The starting design was a nanobody directed at UDP-2,3-diacylglucosamine hydrolase from Pseudomonadota, an enzyme of lipid A synthesis. It lay across a largely helical face of the enzyme and extended its CDR3 toward the adjoining loops.

Target sequence: MSAPPSWTAIDFISDLHLSSAAPKTFDAFAQHMLRTEAQAVFILGDFFELWVGDDSRAGDFESQCVEVLTDAASRRTVAFMSGNRDFLVGTQMLTTCGVMALTDPTVLDAFGERLLLTHGDALCLTDLPYQQFRQIVRGEAWQQEFLAKPLSERRSLGGRMRNESEARKRLHTESDWVDIDTACAVSWMHEAATPTMIHGHTHRPATEAMAPGYTRWVLSDWDLDTPGQAPRAQVLRWQRGGLSRRAPSSAADAPRDISSVSVVVS

Starting nanobody: QVQLVESGGGLVQAGGSLRLSCAASRSSFSRFIIGWYRQAPGKQRELVADITTYGITNYADSVKGRFTIARDNAKNTAYLQMNSLKPEDTAVYYCNALYARIPGYVLWGQGTQVTVSS

The two are predicted to dock like this:
């Protein structure tokens, strides 16, 4: 896809893992979306800790996310690709918010440069069980069967997933995701004529060469809510001349638009 | 493909005990959150107990103090120890495995009948 010439700054974020159990992380996201000077924000997956179908968007926490996304998309471009947590975000949710759907991978052309955008989980090739299950749940037949279940049942499964994530955080266990396969990633970048890749998923932010002429930027996860660890949140900003890592825009920053944020309960 | 086989159901008198087992066919068992659901005639299927991949347990209020869930990842097996059984515990009990890394990837066993007589 090509960026409009009027864009002078683009933000990339991923792996926010938003949930009702992470109110400080949600607030940091809401403040950033209100105050960022970027004309576009690209969300590269795992925005939600869990999404069990678009009919869940009317839930208490989900409706707060819908309000923030809808307000942001009324003032700037917001684009979304799914990760392993939120691949059930569908057309109804995105259309309701005015959020643009991205394929994974996506090529973005701006500022005379080309970037390859991916969540990154598809490139974690040595985790064979994960790749098998990923293929199954990304299938239309599986998703139709799952979404046909009552919303209450799908949310019950979500509660158990939240308990798992909380147990991991309490034990201060690092993510054990296998890193992306270098050769496959370079092959994608070569075929797409993109010297730079941006991906999330691994929760191990880094900037490094993958091969001569090929560089990756790994996005940070967000977590401002886990007790006993330093808060984490980071935005990758793209402007003419390069990429830079930044703290999210805070309450000290002036809003891009002075209009009030409306609370909509659905 | 992971398959789940329940065993250990049967008929027991009130106040008695049963131990249910859920055996998985594959070594990826340790990546799954394991749960036990039950469904009594004319009722909705309900979560009774679950155990995270880290061994943290959760129980429905109706069974706390009477039921204990455990897992043995080396044997690809989970257990539900059911003590002080009541007629209200009569149901089909289902083992359930939820993949911890992908929401909604869930496997069900075929179920085992537990009948508690007065």
């Amino acid at each position: 896809m090509s960026a409009p010439p009027s864009w002078t700054a683009i933000d990339f974020i991923s792996d926010l893992h938003l949930s009702s159990a992470a109110p400080k992380t949600f607030d940091a996201f809401a403040q950033h979306m209100l105050r960022t000077e970027a004309q576009a924000v690209f969300i590269l997956g795992d925005f939600f800790e869990l999404w069990v179908g678009d009919d869940s968007r009317a839930g208490d926490f989900e409706s707060q996310c819908v309000e923030v996304l809808t307000d942001a998309a009324s003032r700037r471009t917001v684009a979304f690709m799914s990760g392993n947590r939120d691949f059930l975000v569908g057309t109804q949710m995105l259309t309701t918010c005015g959020v643009m759907a991205l394929t994974d991978p996506t090529v973005l052309d701006a500022f005379g440069e080309r970037l390859l955008l991916t969540h990154g989980d598809a490139l974690c090739l040595t985790d064979l069980p994960y790749q098998q299950f990923r293929q199954i749940v990304r299938g239309e037949a599986w998703q139709q069967e799952f979404l046909a279940k009552p919303l209450s049942e799908r949310r019950s499964l979500g509660g158990r997933m939240r308990n798992e994530s909380e147990a991991r955080k309490r034990l201060h266990t690092e993510s054990d995701w296998v890193d992306i396969d270098t050769a496959c990633a370079v092959s994608w970048m070569h075929e797409a004529a993109t010297p730079t890749m941006i991906h999330g998923h691994t929760h191990r932010p880094a900037t490094e060469a993958m091969a001569p002429g090929y560089t990756r930027w790994v996005l940070s996860d967000w977590d401002l809510d886990t007790p006993g660890q330093a808060p984490r949140a980071q935005v990758l900003r793209w402007q003419r001349g390069g990429l830079s890592r930044r703290a999210p825009s805070s309450a000290a920053d002036a809003p891009r638009d002075i209009s009030s944020v409306s609370v909509v309960v659905s | 493909q992971v398959q789940l086989v329940e065993s250990g159901g049967g008929l027991v008198q009130a106040g008695g005990s049963l131990r249910l087992s859920c055996a998985a066919s594959r070594s990826s068992f340790s990546r799954f959150i394991i749960g036990w659901y039950r469904q009594a005639p004319g009722k909705q299927r309900e979560l009774v107990a679950d155990i995270t991949t880290y061994g943290i347990t959760n129980y429905a209020d109706s069974v706390k103090g009477r039921f204990t869930i455990a897992r043995d990842n080396a044997k690809n097996t989970a257990y539900l120890q059911m003590n002080s059984l009541k007629p209200e515990d009569t149901a089909v009990y289902y083992c359930n495995a939820l993949y911890a890394r992908i929401p909604g990837y869930v496997l069900w066993g075929q179920g085992t009948q537990v009948t508690v007589s007065s």

Residues are numbered sequentially along each chain, without an antibody numbering scheme. All structures and all gains or losses in binding were computed, and none was checked by experiment.

The nanobody's Tyr37, Leu47, Asp50 and Asn96 surrounded target Arg160, while its CDR2 rested on the helix from target Asn163 to Leu171. In CDR3, Tyr99, Ile102 and Tyr105 covered a hydrophobic patch around target Phe133. Every change below is in the nanobody, and each mutant was built from and compared with the best design so far, initially the starting one.

The first mutant combined Tyr54Phe, Arg101Gly and Pro103Arg, and its predicted binding was much weaker. No reliable pose emerged. Arg101 had formed salt bridges with target Asp127 and Asp176, and Pro103 had nestled against target Leu50, Arg85 and Met161. A new arginine beside Arg85 may have been repelled, though the loss of the Tyr54 hydroxyl or a more flexible CDR3 could also have contributed.

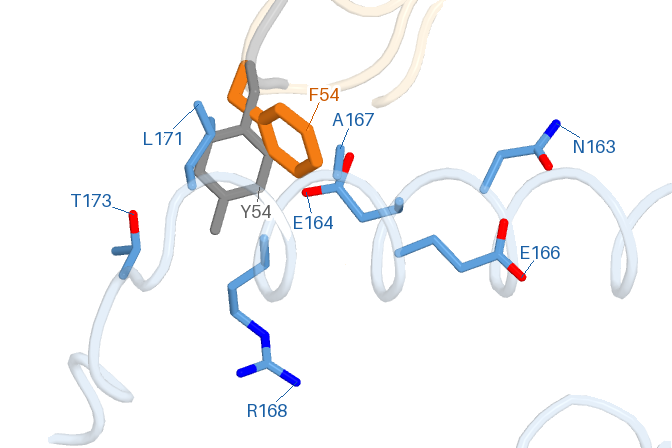
Tyr54Phe is overlaid on the earlier pose near target Glu164, Arg168 and Leu171, with the old side chain gray, the new one orange and target residues blue. Dashes in these pictures mark polar contacts in a single prediction; the text follows the consensus of the predictions, so the two can differ.

Phe32Ile, Gly35Ala, Asp50Lys and Arg101Ala were together predicted to be severely damaging, leaving no dependable model of the complex. Asp50 had paired with target Arg160, so lysine would replace attraction with repulsion. The mutant also gave up the aromatic ring that met target Phe133 and the salt bridges of Arg101, so no single cause could be assigned.

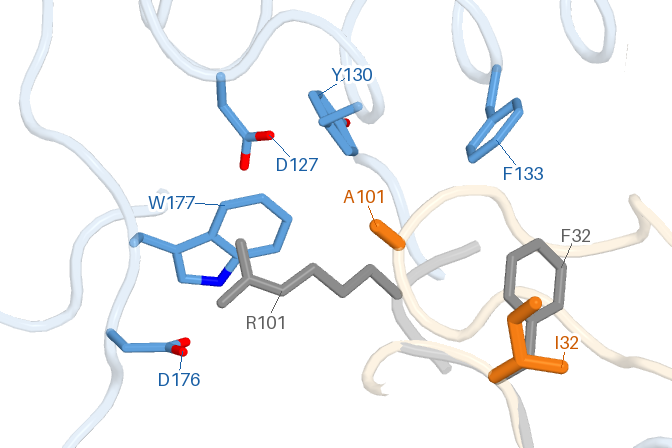
Arg101Ala and Phe32Ile are overlaid on the earlier pose with target Asp127, Phe133 and Asp176.

With Thr52Trp, Tyr54His and Tyr105Leu, predicted affinity decreased. Trp52 additionally reached target Ala167, but His54 let go of target Glu164 and Ala167, and Leu105 traded target Ile136 for Trp142. Backbone hydrogen bonds from Ile33 to target Arg160 and from Thr53 to target Glu164 also disappeared, suggesting a poorer fit along the helix.

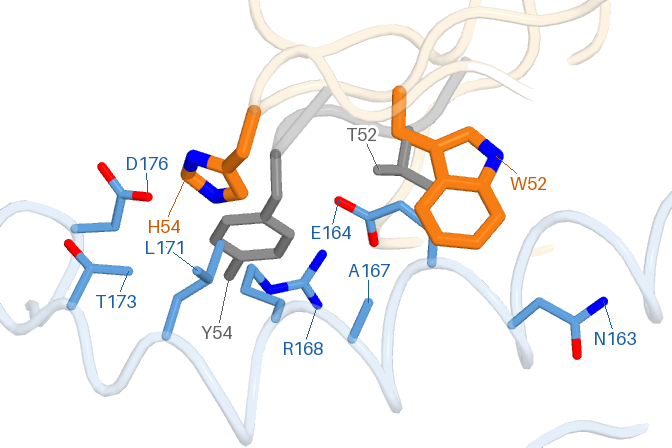
Tyr54His and Thr52Trp are shown beside target Glu164, Ala167, Arg168 and Leu171.

Arg101Glu alone was predicted to be tolerated, with no clear gain, and was not kept. Glutamate lost the salt bridges to target Asp127 and Asp176 but found one with target Arg85, and the backbone hydrogen bond to target Asn84 survived. With both charges available nearby, this position evidently did not need to be positive.

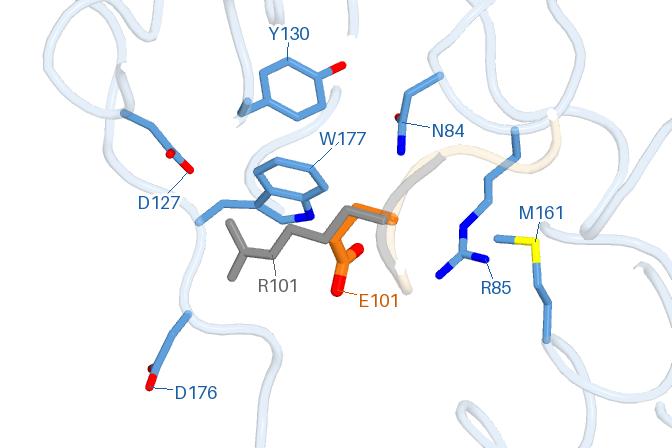
Arg101Glu is shown among target Asn84, Arg85, Asp127 and Asp176.

Leu98Trp made predicted binding far weaker, and the nanobody could no longer be placed with confidence. Leucine had fitted against target Leu157, Arg160 and Met161. Tryptophan is also hydrophobic, but its rigid double ring was probably too large for that space.

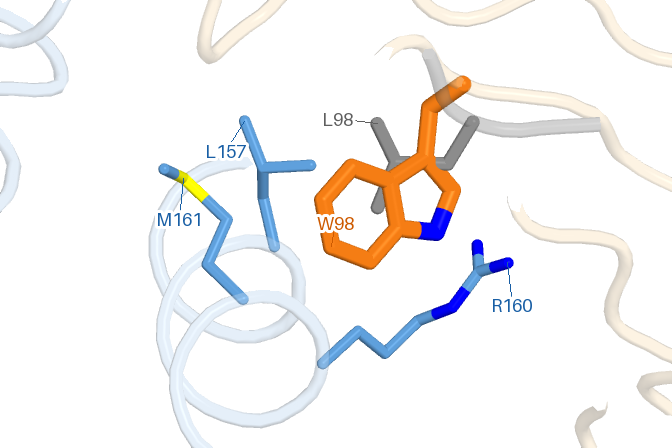
Leu98Trp is shown with target Leu157, Arg160 and Met161.

Predicted affinity fell sharply for the mutant carrying Arg31Glu, Phe32Ile, Thr52Ser and Asn96Arg, which had no trustworthy pose. Arg31 had paired with target Asp127, and Asn96 had hydrogen-bonded to target Arg160. Both replacements would bring like charges together, a plausible cause, although the smaller side chains at 32 and 52 may have mattered too.

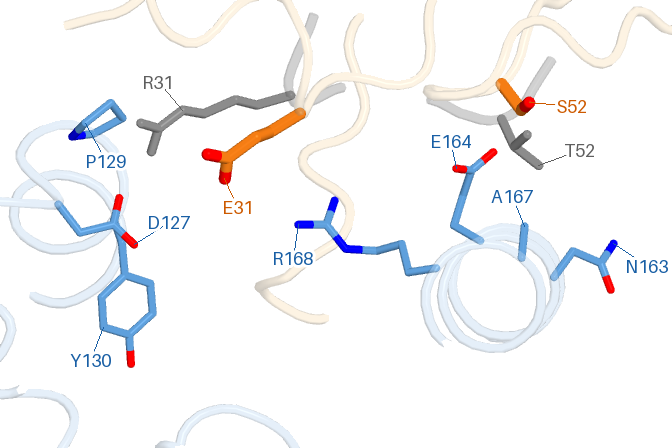
Arg31Glu and Thr52Ser are shown with target Asp127, Pro129, Asn163 and Glu164.

Asp50Ile was predicted to be highly damaging by itself, again without a reliable pose. Isoleucine cannot form the salt bridge that aspartate made with target Arg160. This single change implied that the enclosed arginine needed an acidic partner.

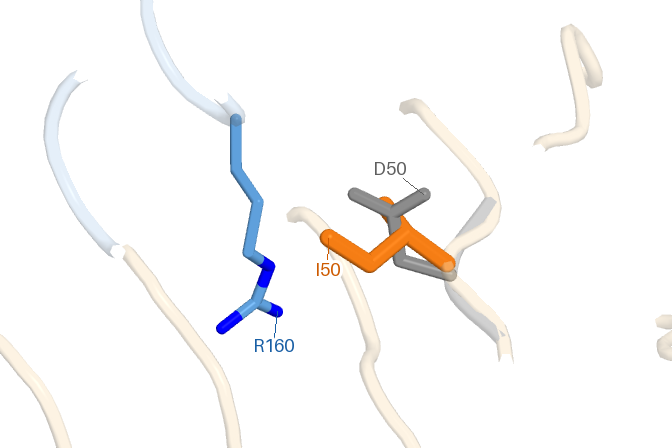
Asp50Ile is overlaid on the earlier pose beside target Arg160.

Val106Glu was predicted to be advantageous and gave a new best design so far. Valine had touched only target Leu157. Glutamate retained that contact and extended to a salt bridge with target Lys149, which apparently outweighed the loss of the backbone hydrogen bond from Ile33 to target Arg160.

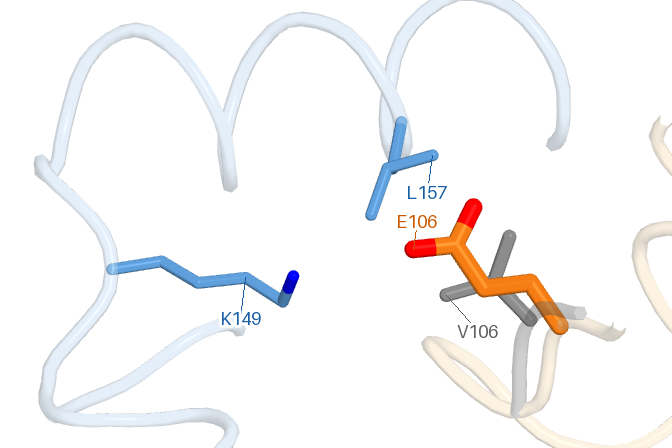
Val106Glu is shown with target Lys149 and Leu157.

Adding Tyr99Arg, Ala100Met and Pro103Tyr greatly decreased predicted affinity. The nanobody shifted, and Arg99 had no lasting contact where tyrosine had met target Tyr130 and Phe133. Met100 reached target Met161 but lacked alanine's backbone hydrogen bond to target Arg85, while Tyr103 left the site by target Leu50 and merely grazed Ile136. The enlarged CDR3 seemed not to fit its former site.

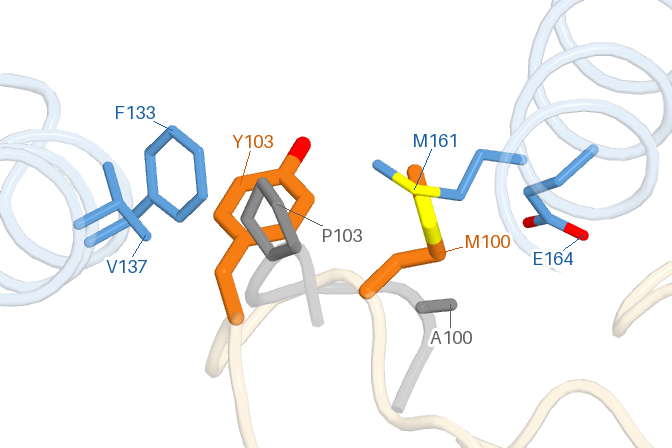
Pro103Tyr and Ala100Met are shown with target Phe133, Val137, Met161 and Glu164, the old nanobody overlaid on the new pose.

For Ser28Gly, Asp50Tyr and Ile56Leu, predicted binding was much weaker. Gly28 lost touch with target Pro129, and Leu56 added a contact with target Asn163. Tyr50 hydrogen-bonded to target Asn163 and the backbone of Gly159, while Glu106 now paired with target Arg160. These new bonds probably could not replace the Asp50 salt bridge, though the other changes may have shared the blame.

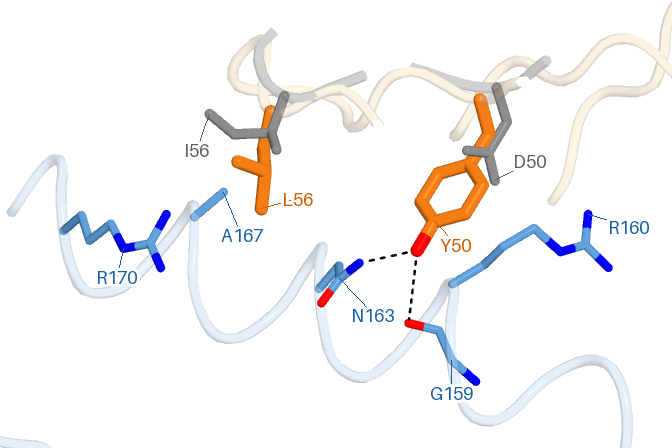
Asp50Tyr and Ile56Leu are shown near target Gly159, Arg160, Asn163 and Ala167.

The combination of Gly35Trp, Asp50Pro and Tyr105Ser was predicted to be very damaging and yielded no credible pose. It removed the acid facing target Arg160 and put a large ring where glycine had just brushed that arginine. Serine was also unlikely to cover target Phe133, Ile136 and Val137 as tyrosine had.

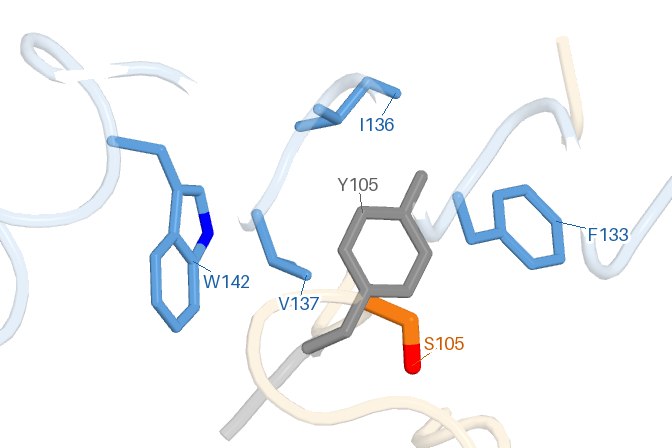
Tyr105Ser is overlaid on the earlier pose with target Phe133, Ile136 and Val137.

Ser28Val, Asn96Trp, Tyr99Ser and Arg101Lys lowered predicted affinity steeply, and the pose became uncertain. Lysine preserved the charge at 101, but tryptophan may have crowded target Arg160, where Asn96 had made a hydrogen bond. Ser99 also lacked the ring that had lain against target Tyr130 and Phe133.

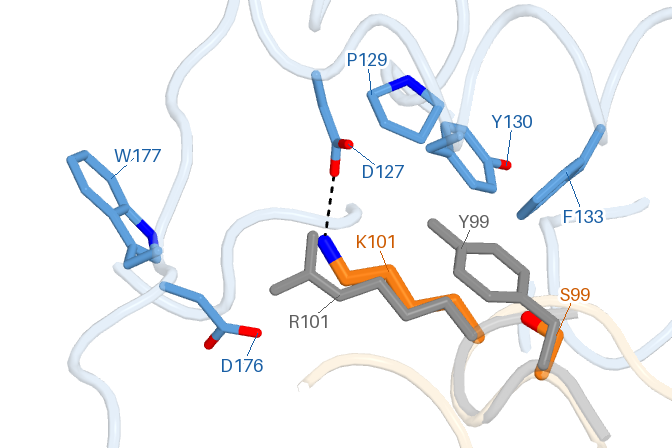
Arg101Lys and Tyr99Ser are shown with target Asp127, Tyr130, Phe133 and Asp176.

With Arg31Pro, Ile56Val, Tyr99Phe and Arg101Glu, predicted affinity increased, and all four changes were carried forward. Phe99 kept its aromatic contacts and added target Pro129, while Val56 still touched target Ala167. Glu101 retained the backbone bond to target Asn84 and met target Tyr130. Yet both replaced arginines had formed salt bridges with target Asp127, which now lay close to the like charge of Glu101. The contacts did not clearly explain the gain.

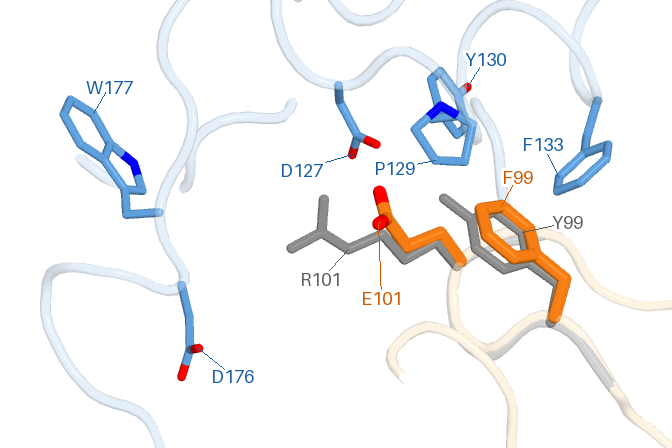
Arg101Glu and Tyr99Phe are shown near target Asp127, Pro129, Tyr130 and Phe133.

The reversion Glu106Val made predicted binding much weaker. Valine touched target Leu157 but could not pair with target Lys149, and contacts gained elsewhere did not compensate. Glutamate had now been favored over valine in two backgrounds, supporting a role for its charge.

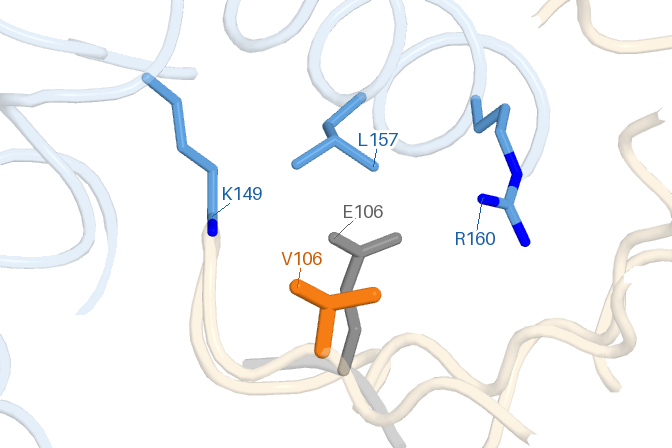
Glu106Val is shown with target Lys149, Leu157 and Arg160.

Ile34Val, Gly35Arg, Tyr54Ser and Gly104Arg were jointly predicted to be severely damaging, with no dependable pose. Tyr54 had stretched along target Ala167, Leu171 and His172 and hydrogen-bonded to target Arg168 and Asp176, a span beyond serine's reach. The new arginines may also have lacked room, one beside target Arg160 and the other near target Trp142, Phe146 and Leu157.

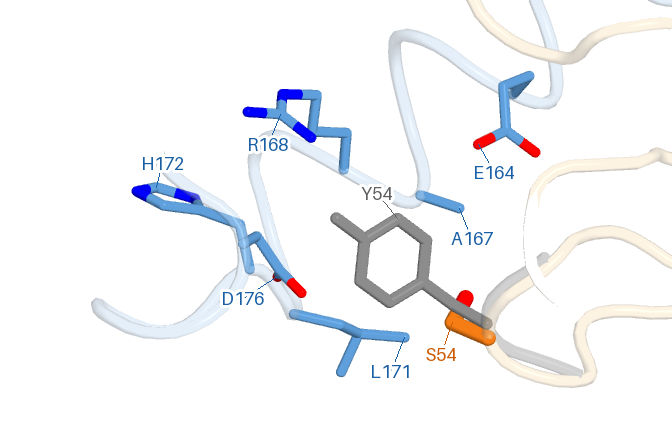
Tyr54Ser is overlaid on the earlier pose with target Ala167, Arg168, Leu171 and Asp176.

Predicted binding was stronger with Pro31Arg, Ile34Met and Pro103Val, and this mutant became the best design so far. Arg31 restored the salt bridge to target Asp127, whereas Met34, like isoleucine, only skimmed target Arg160. Val103 kept the contacts with target Leu50 and Arg85, added Phe87 and Met161, and formed a backbone hydrogen bond with target Asn84. Unlike proline, valine has an amide hydrogen to donate, which may have helped, but its effect was not isolated.

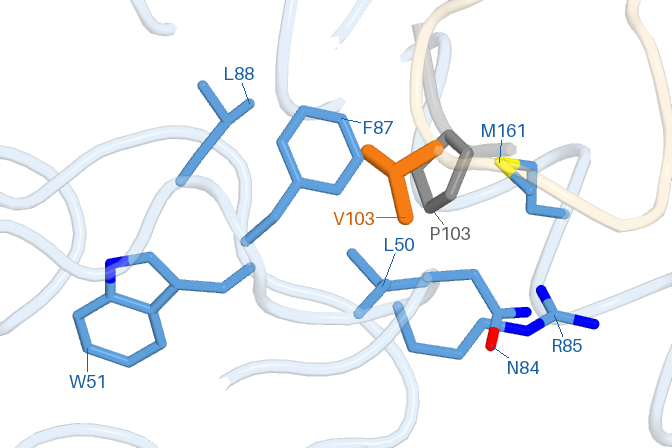
Pro103Val is shown among target Leu50, Asn84, Arg85, Phe87 and Met161.

Arg26Lys left predicted affinity essentially unchanged and was not adopted. Arginine had hydrogen-bonded to target Gln132 and leaned on target Phe133, whereas lysine made no persistent contact. These CDR1 contacts therefore appeared to contribute little.

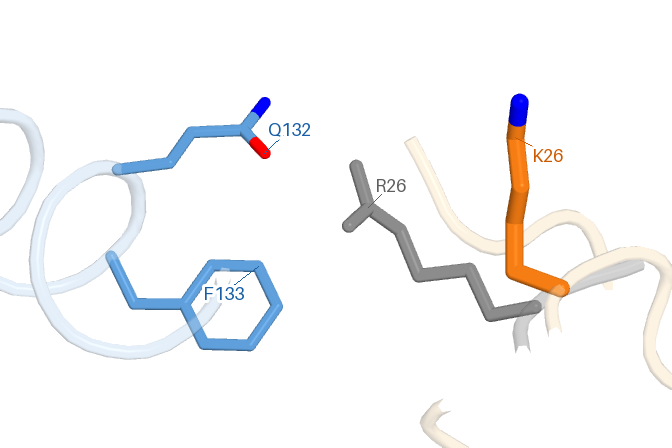
Arg26Lys is shown beside target Gln132 and Phe133.

The best design overall differed from the start by Ile34Met, Ile56Val, Tyr99Phe, Arg101Glu, Pro103Val and Val106Glu. Its interface was modelled with confidence, and its predicted binding was far stronger than that of the starting nanobody.

Final nanobody: QVQLVESGGGLVQAGGSLRLSCAASRSSFSRFIMGWYRQAPGKQRELVADITTYGVTNYADSVKGRFTIARDNAKNTAYLQMNSLKPEDTAVYYCNALFAEIVGYELWGQGTQVTVSS

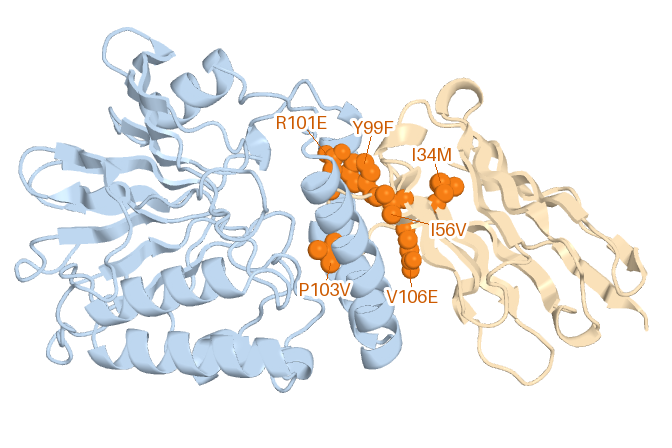
The whole final complex is shown with the target pale blue, the nanobody pale orange and the side chains that differ from the start as orange spheres.

The predictions favored a nanobody that enclosed target Arg160 with an acidic Asp50, polar Tyr37 and Asn96, and a leucine-sized residue at 98. The best designs covered the patch around target Tyr130 and Phe133 with rings at 32, 99 and 105 and with Ile102, and kept Tyr54 along the helix near target Leu171. A compact hydrophobic residue at 103 suited the site by target Leu50 and Phe87, while position 101 accepted either charge and kept its backbone bond to target Asn84. Glutamate was favored at 106, although its salt bridge to target Lys149 did not appear in the final model. The clearest things to avoid were losing the acid at 50 or 106 and adding bulk at 98. Combined changes also argued, less directly, against positive or bulky residues at 35, 96 and 103 and against removing the aromatic rings.